The starting design was a 92-residue minibinder against a ryanodine receptor Ryr domain-containing protein from Lachnospiraceae. All structures and binding outcomes described here came from computation, with nothing measured.

Target sequence: MVEKETEKLSDNMWKDLEQIAENVHNAWAQERLRQGWRYGSIYDRTDKTHPSLIPYGDLTELEKQVDRETALQVIRSLIRLGYRIEKE

Starting design: SEDEKRIAGIYYYVKALQSKDYTEDQKIQFLINIIHLVRALSDKNKAKYGKKIGEKLVSLANDKESGISDFIADTAQKVAAILLAIAADYSN

Structure prediction before any mutation:
């Protein structure tokens, strides 16, 4: 089922998914920074430090995968609604 | 059924988030596994368990007595949003 929904995605779309995941991360990071959060190696709600307030490229693969899954969910919703997604 | 096996796996991973036996990286992988298992369910069960598990993850993330680290709780909230979106897509 899941494989069937993603069979409509080209190799170029999978590459572009990485860029979308980076944009998702950057939006999250910008909002955290606006709220006064900063980088810290330990998550701390009192001091407002978060270990993932770093560039997307420096995240672990598991952290990136969470962002990829967020981006992919929007695409899956579009496909389920009947859209065909093509890159010009 | 395959859905019954998938549902059992989902609940195993949810419970494992509270265990001291796993690292934070393993628990992030468990959260990703939950997404994939929910997506593999039938349409009816996507709606049902996407909602149930999404709400459970929010509850665990907000429960100071859950034993889940703040980092895992933060990640669990991100995954919960994905699960709730899946459930919403299949609720009609």

The binder lay against the target through its helices 2 and 4. On helix 2, D25, I28, Q29 and I32 gathered around target L62, with I32 also reaching target Q65 and V66. Binder I35, H36 and R39 met target E69. On helix 4, D70, F71 and D74 faced target R32 and the loop residues Y43, R45, H50 and P51. Binder K78, I82 and I86 continued across target W28, V66, T70 and Q73, and binder D89 and Y90 finished near target S77 and R80.

Each step was compared with the parent sequence, meaning the best design up to that point.

## Step 1: I35H and F71V

With I35H and F71V, the design was a much poorer predicted binder, and no reliable pose emerged. Binder I35 had rested against target E69, while F71 had covered target Y43, H50, P51 and E63. Valine may be too short for that patch and histidine too polar to replace I35, but their effects could not be separated.

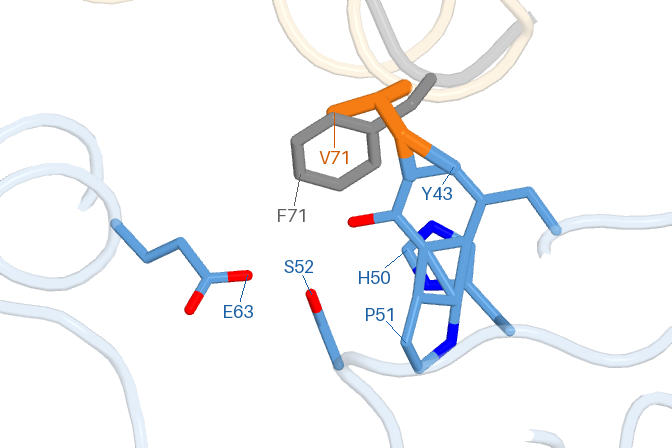
F71V near target Y43, H50, P51 and E63, with the old side chain gray, the new one orange and target residues blue. Throughout, dashed lines are the polar contacts of just the one model drawn; the text follows the consensus of the predictions, so the two can differ.

## Step 2: I32T and I86L

I32T and I86L gave a poorer predicted binder. On helix 2, I32 had packed against target L62, Q65 and V66, whereas the smaller, more polar threonine only grazed Q65, V66 and E69. On helix 4, L86 barely reached target Q73. Looser packing at either position could explain the decline.

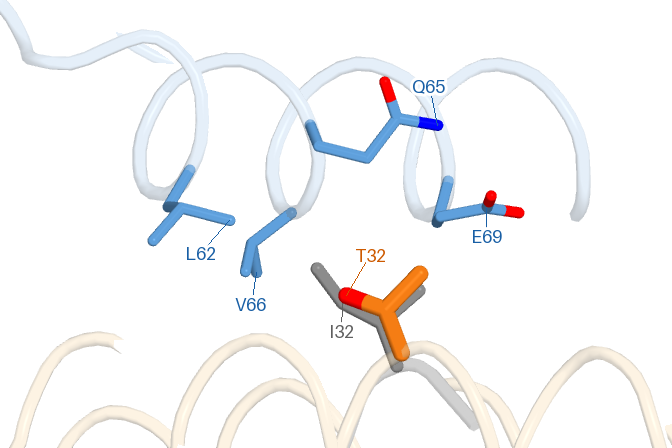
I32T beside target L62, Q65, V66 and E69.

## Step 3: I35R and D89N

Combining I35R with D89N produced a far poorer predicted binder that could not be placed with confidence. Binder D89 had hydrogen-bonded to target Q73, S77 and R80, and asparagine removed its negative charge. Arginine at 35 might seem to suit target E69, but it also put a long cation near the binder's own R39.

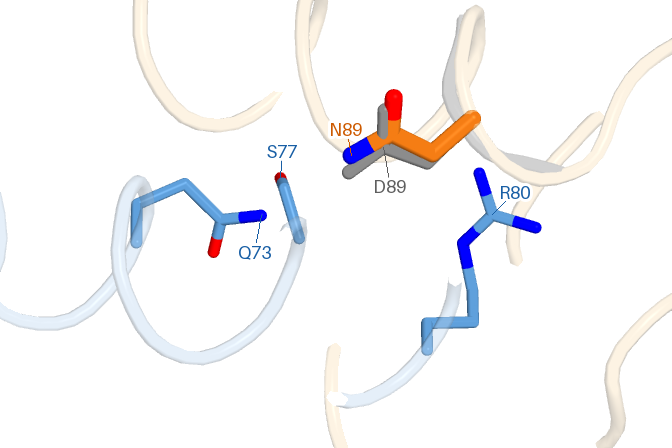
D89N laid onto the earlier design's pose, with target Q73, S77 and R80.

## Step 4: R39Y and G67N

The variant carrying R39Y and G67N was a poorer predicted binder. Tyrosine kept the packing on target R76 but lost the salt bridge to target E69 and the hydrogen bond to target Q73, which binder I86 also left. Those losses probably outweighed any relief from charge repulsion with R76. Binder loop position 67 had no lasting target contact either way.

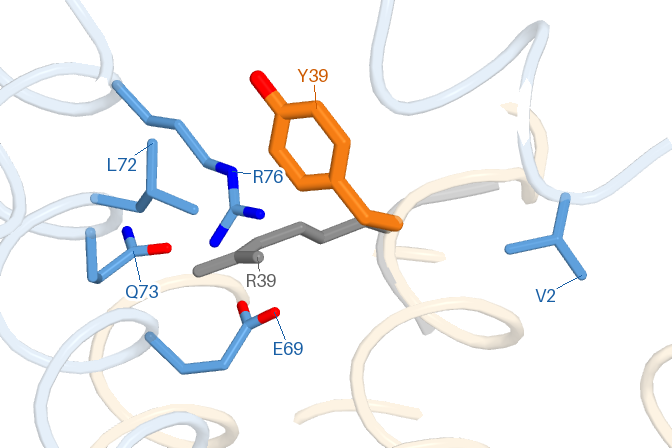
R39Y among target E69, L72, Q73 and R76.

## Step 5: D70A and K78I

D70A with K78I made a much poorer predicted binder. Alanine still touched target Y43 but could not form the salt bridge with target R45. Isoleucine kept target V66 without reaching W28, and binder F71 lost target E63. The missing charge pair was a plausible cause, although it was not tested alone.

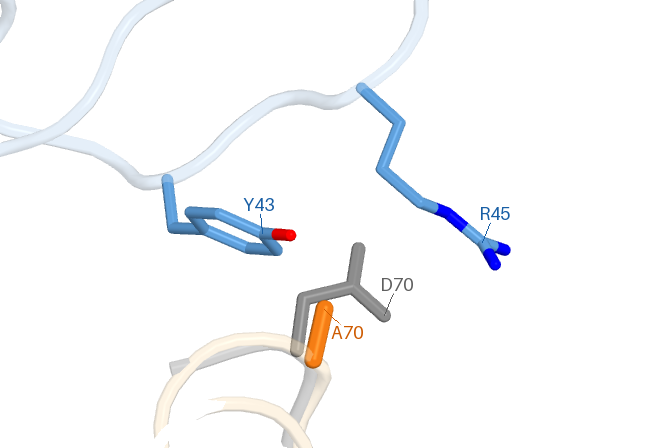
D70A next to target Y43 and R45.

## Step 6: F71G and I82W

A far poorer predicted binder came from F71G and I82W, with no trustworthy pose. Glycine removed the ring that had covered the target's loop patch, and it tends to destabilize helices. Tryptophan may have been too bulky where binder I82 had fitted against target E69, T70 and Q73.

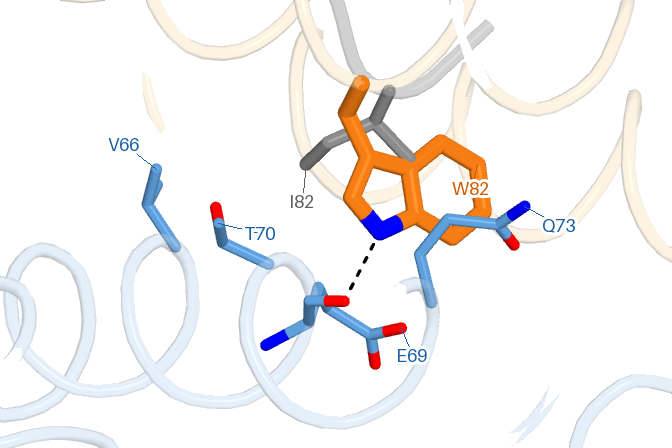
I82W with target V66, E69, T70 and Q73.

## Step 7: I28L and H36N

After I28L and H36N, the design was a poorer predicted binder. Leucine still packed on target L62, although binder D25 no longer did. Asparagine only brushed target E69, where histidine had made a hydrogen bond. Both mutations were on helix 2, and the contacts did not settle which mattered more.

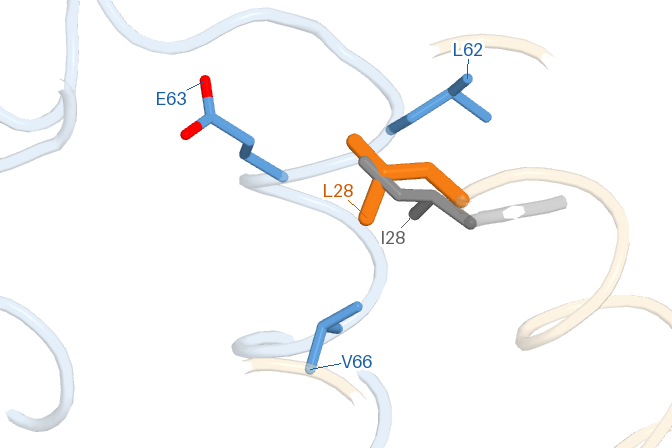
I28L near target L62, E63 and V66.

## Step 8: S42N and T75I

S42N and T75I gave a better predicted binder, which became the parent sequence. On helix 4, T75 had hardly touched target V66, and isoleucine packed against it. That hydrophobic pairing may have helped, even as binder F71 lost target E63 and binder K78 lost target W28. Binder loop position 42 stayed off the target, though an indirect contribution remained possible.

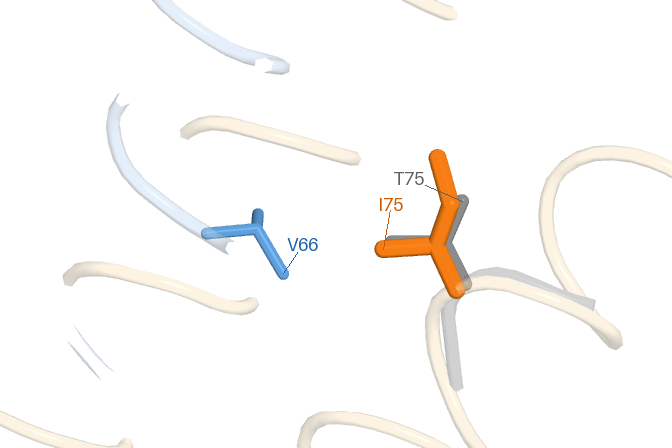
T75I beside target V66.

## Step 9: H36Y and K78N

Introducing H36Y and K78N yielded a poorer predicted binder. Tyrosine hydrogen-bonded to target Q65 and E69 and also packed on E69, an apparent gain. The short N78, however, only skimmed target V66, D67 and T70. Losing lysine's long aliphatic stem against V66 may have cost more than the tyrosine added.

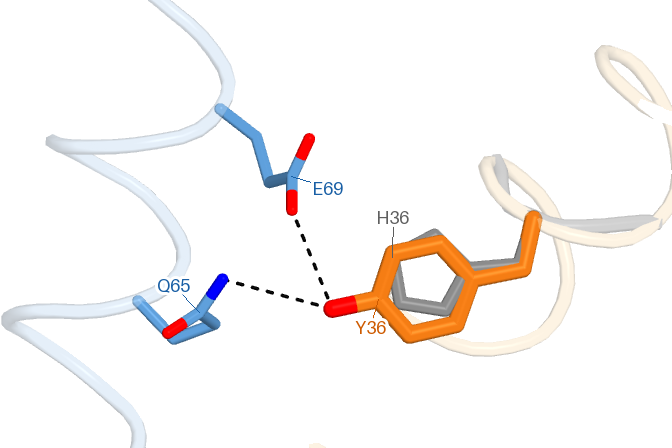
H36Y with target Q65 and E69.

## Step 10: L41M and A81P

The design with L41M and A81P was a better predicted binder and took over as the parent sequence. Neither position, one in a binder loop and one in helix 4, held a target contact before or after. Binder K78 regained target W28, while I75 stopped packing on target V66. Proline can bend a helix and may have shifted this one, but the contacts did not explain the gain.

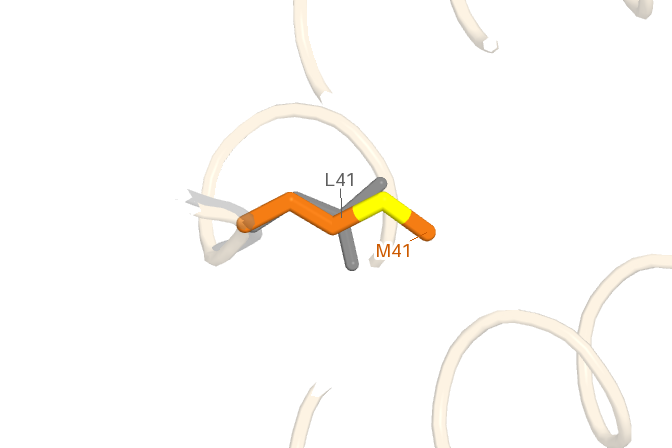
L41M, with no target residue close enough to be drawn.

## Step 11: Q29L and H36A

Q29L and H36A left the design about as good a predicted binder, so the parent sequence stayed. Leucine packed on target L62 as glutamine had, and alanine gave up the hydrogen bond to target E69. That bond therefore looked dispensable, unless the leucine made up for it.

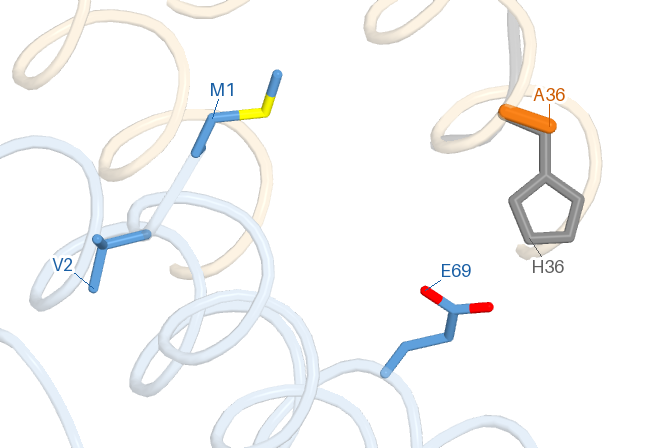
H36A with target M1, V2 and E69.

## Step 12: D74E and Y90R

Making D74E and Y90R resulted in a much poorer predicted binder. Glutamate kept the salt bridge to target R32, the hydrogen bond to H50 and the packing on Y43, and binder I86 gained target Q73. Arginine barely met target R80, where tyrosine had packed. Repulsion between the arginines or strain from the longer acid was possible, but the contacts hardly accounted for so large a drop.

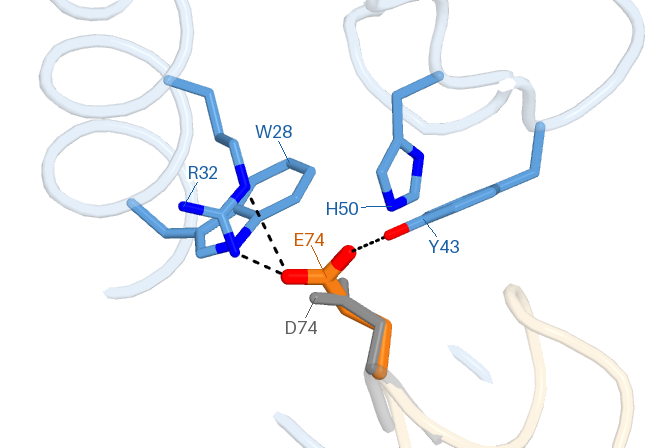
D74E among target W28, R32, Y43 and H50.

## Step 13: Q29R and Y90N

With Q29R and Y90N, the result was a comparable predicted binder, and neither mutation was kept. Arginine still lay against target L62, presumably through its aliphatic stem. Asparagine traded tyrosine's packing on target R80 for a hydrogen bond, suggesting that binder position 90 did not need a ring.

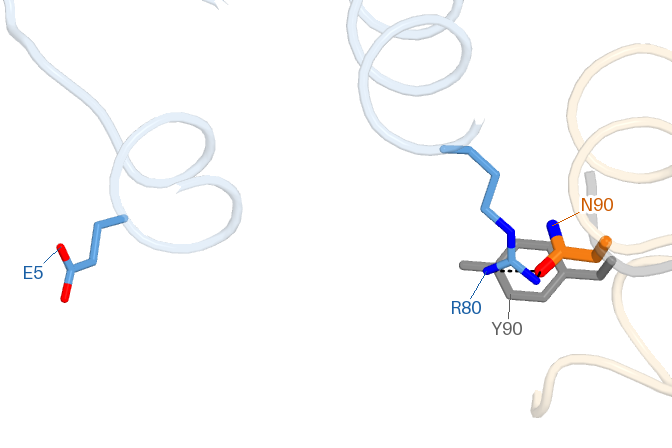
Y90N near target E5 and R80.

## Step 14: F71Y and A85H

F71Y plus A85H made a poorer predicted binder. Tyrosine retained target Y43, H50 and P51 and added a hydrogen bond to target E63. Histidine kept alanine's contact with target Q73, reached target V74 and hydrogen-bonded to target S77, while binder D89 stopped packing on S77. The larger residue may have crowded D89, or the new bonds may not have repaid the cost of burying polar groups.

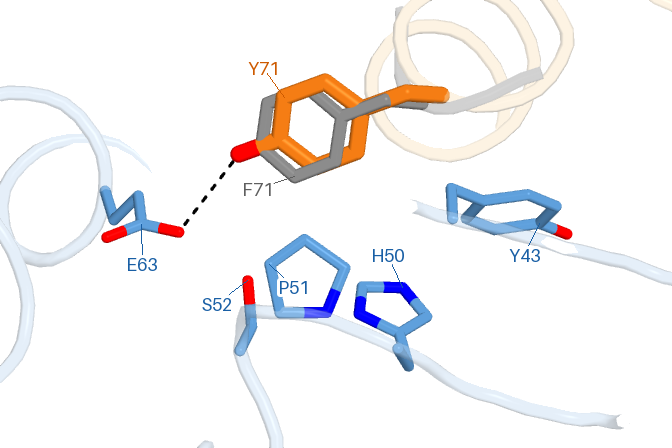
F71Y against target Y43, H50, P51 and E63.

## Step 15: I32K and Y90D

The pair I32K and Y90D gave a far poorer predicted binder with no dependable pose. Binder I32 had packed on target Q65 and V66, a spot probably ill suited to a charge. Aspartate at 90 could in principle pair with target R80, so lysine seemed the likelier cause, though neither was isolated.

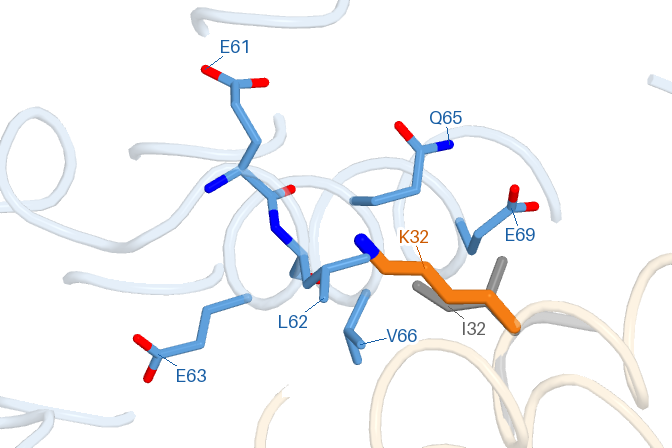
I32K laid onto the earlier design's pose, with target L62, Q65, V66 and E69.

## Step 16: D74Q and I86T

D74Q and I86T led to a poorer predicted binder. Glutamine held on to target Y43 and H50 but lost the salt bridge with target R32. Threonine hydrogen-bonded to target Q73 as binder D89 lost its own bond there, and binder F71 left target Y43. New contacts from binder H36 and R39 to target E69 apparently did not compensate.

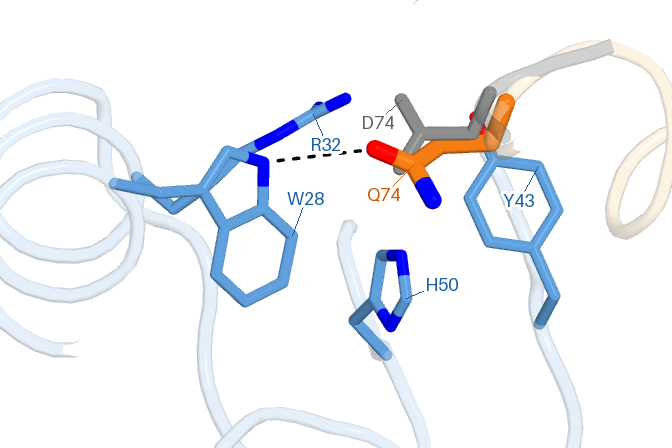
D74Q with target W28, R32, Y43 and H50.

## Step 17: D70S and K78R

A poorer predicted binder resulted from D70S and K78R. Serine touched target Y43 but, like alanine earlier, lost target R45. Arginine preserved the positive charge at 78 yet only grazed target W28, V66 and D67, hinting that lysine's fit mattered along with its charge.

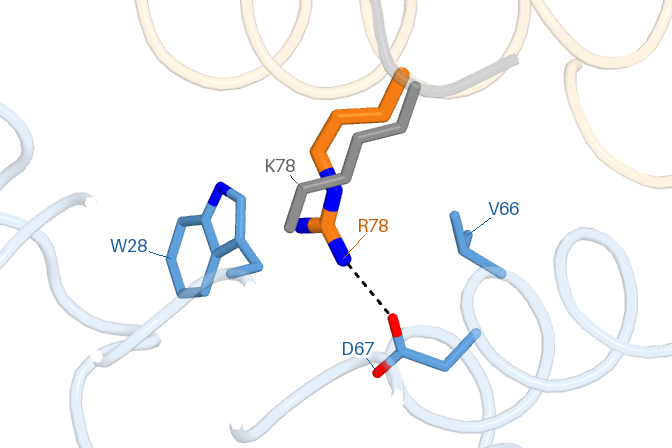
K78R near target W28, V66 and D67.

## Step 18: I28T and F71M

I28T with F71M was roughly as good a predicted binder as the parent sequence, which remained in place. Threonine still packed on target L62. Methionine covered target Y43 and H50 while giving up P51, so a long hydrophobic side chain seemed able to stand in for the ring.

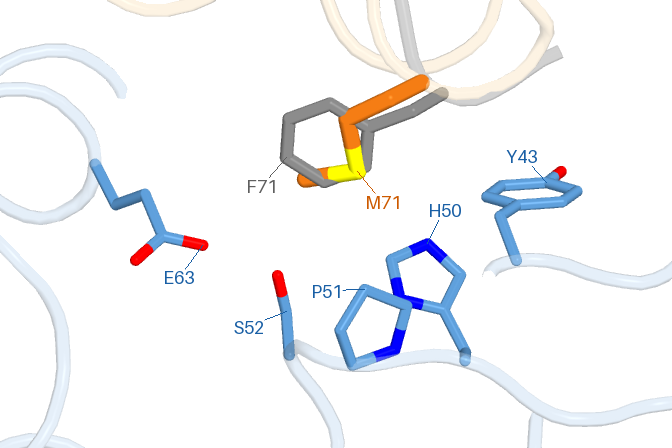
F71M beside target Y43, H50 and P51.

## Step 19: K78M and A85F

K78M and A85F produced a much poorer predicted binder. Methionine kept target V66 but lost W28. Phenylalanine packed on target Q73 and V74, and binder D89 again stopped packing on target S77, though it gained a salt bridge to R80. Bulk at 85 and the loss of lysine were both plausible causes.

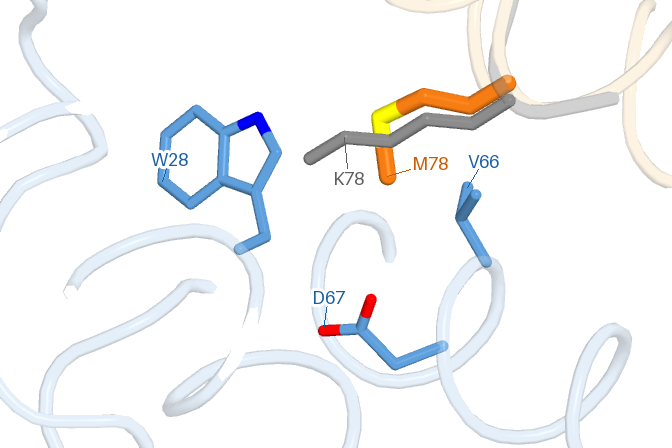
K78M with target W28, V66 and D67.

## The resulting design

The best design overall came from step 10 and carried L41M, S42N, T75I and A81P. It was a far better predicted binder than the start, with a confidently modelled interface, although none of those four residues made a steady target contact in it.

Final design: SEDEKRIAGIYYYVKALQSKDYTEDQKIQFLINIIHLVRAMNDKNKAKYGKKIGEKLVSLANDKESGISDFIADIAQKVAPILLAIAADYSN

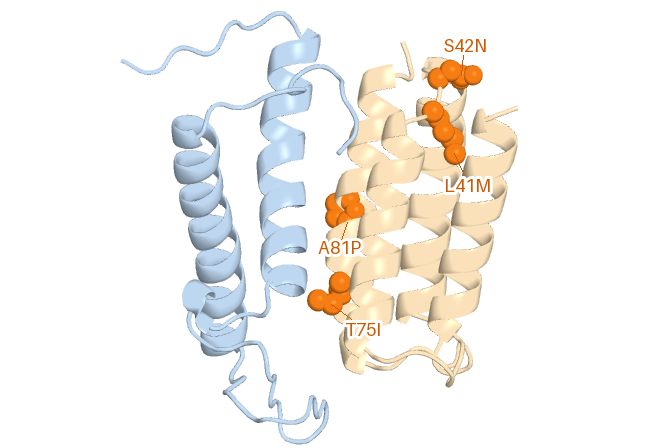
The final complex, with the target pale blue, the binder pale orange and side chains that differ from the start as orange spheres.

## What the predictions favored

Because mutations came in pairs, these preferences are inferences. The predictions favored charge partners across the interface: binder D70 for target R45, D74 for target R32, and R39 for target E69. They also favored keeping D89 by target Q73, S77 and R80, and lysine at 78 over target W28 and V66.

For packing, they favored isoleucine at binder 32, 35 and 82 along the target helix bearing V66 and E69, and phenylalanine or methionine at 71 against target Y43 and H50. Binder positions 28, 29, 36 and 90 each tolerated some substitutions.

The changes to avoid, on these predictions, were polar or charged residues at binder 32 and 35, small ones at 71, bulky ones at 82 and 85, and a charge at 90. Extra hydrogen bonds did not ensure a better predicted binder, whereas both gains came with the charge pairs and main packing residues left in place.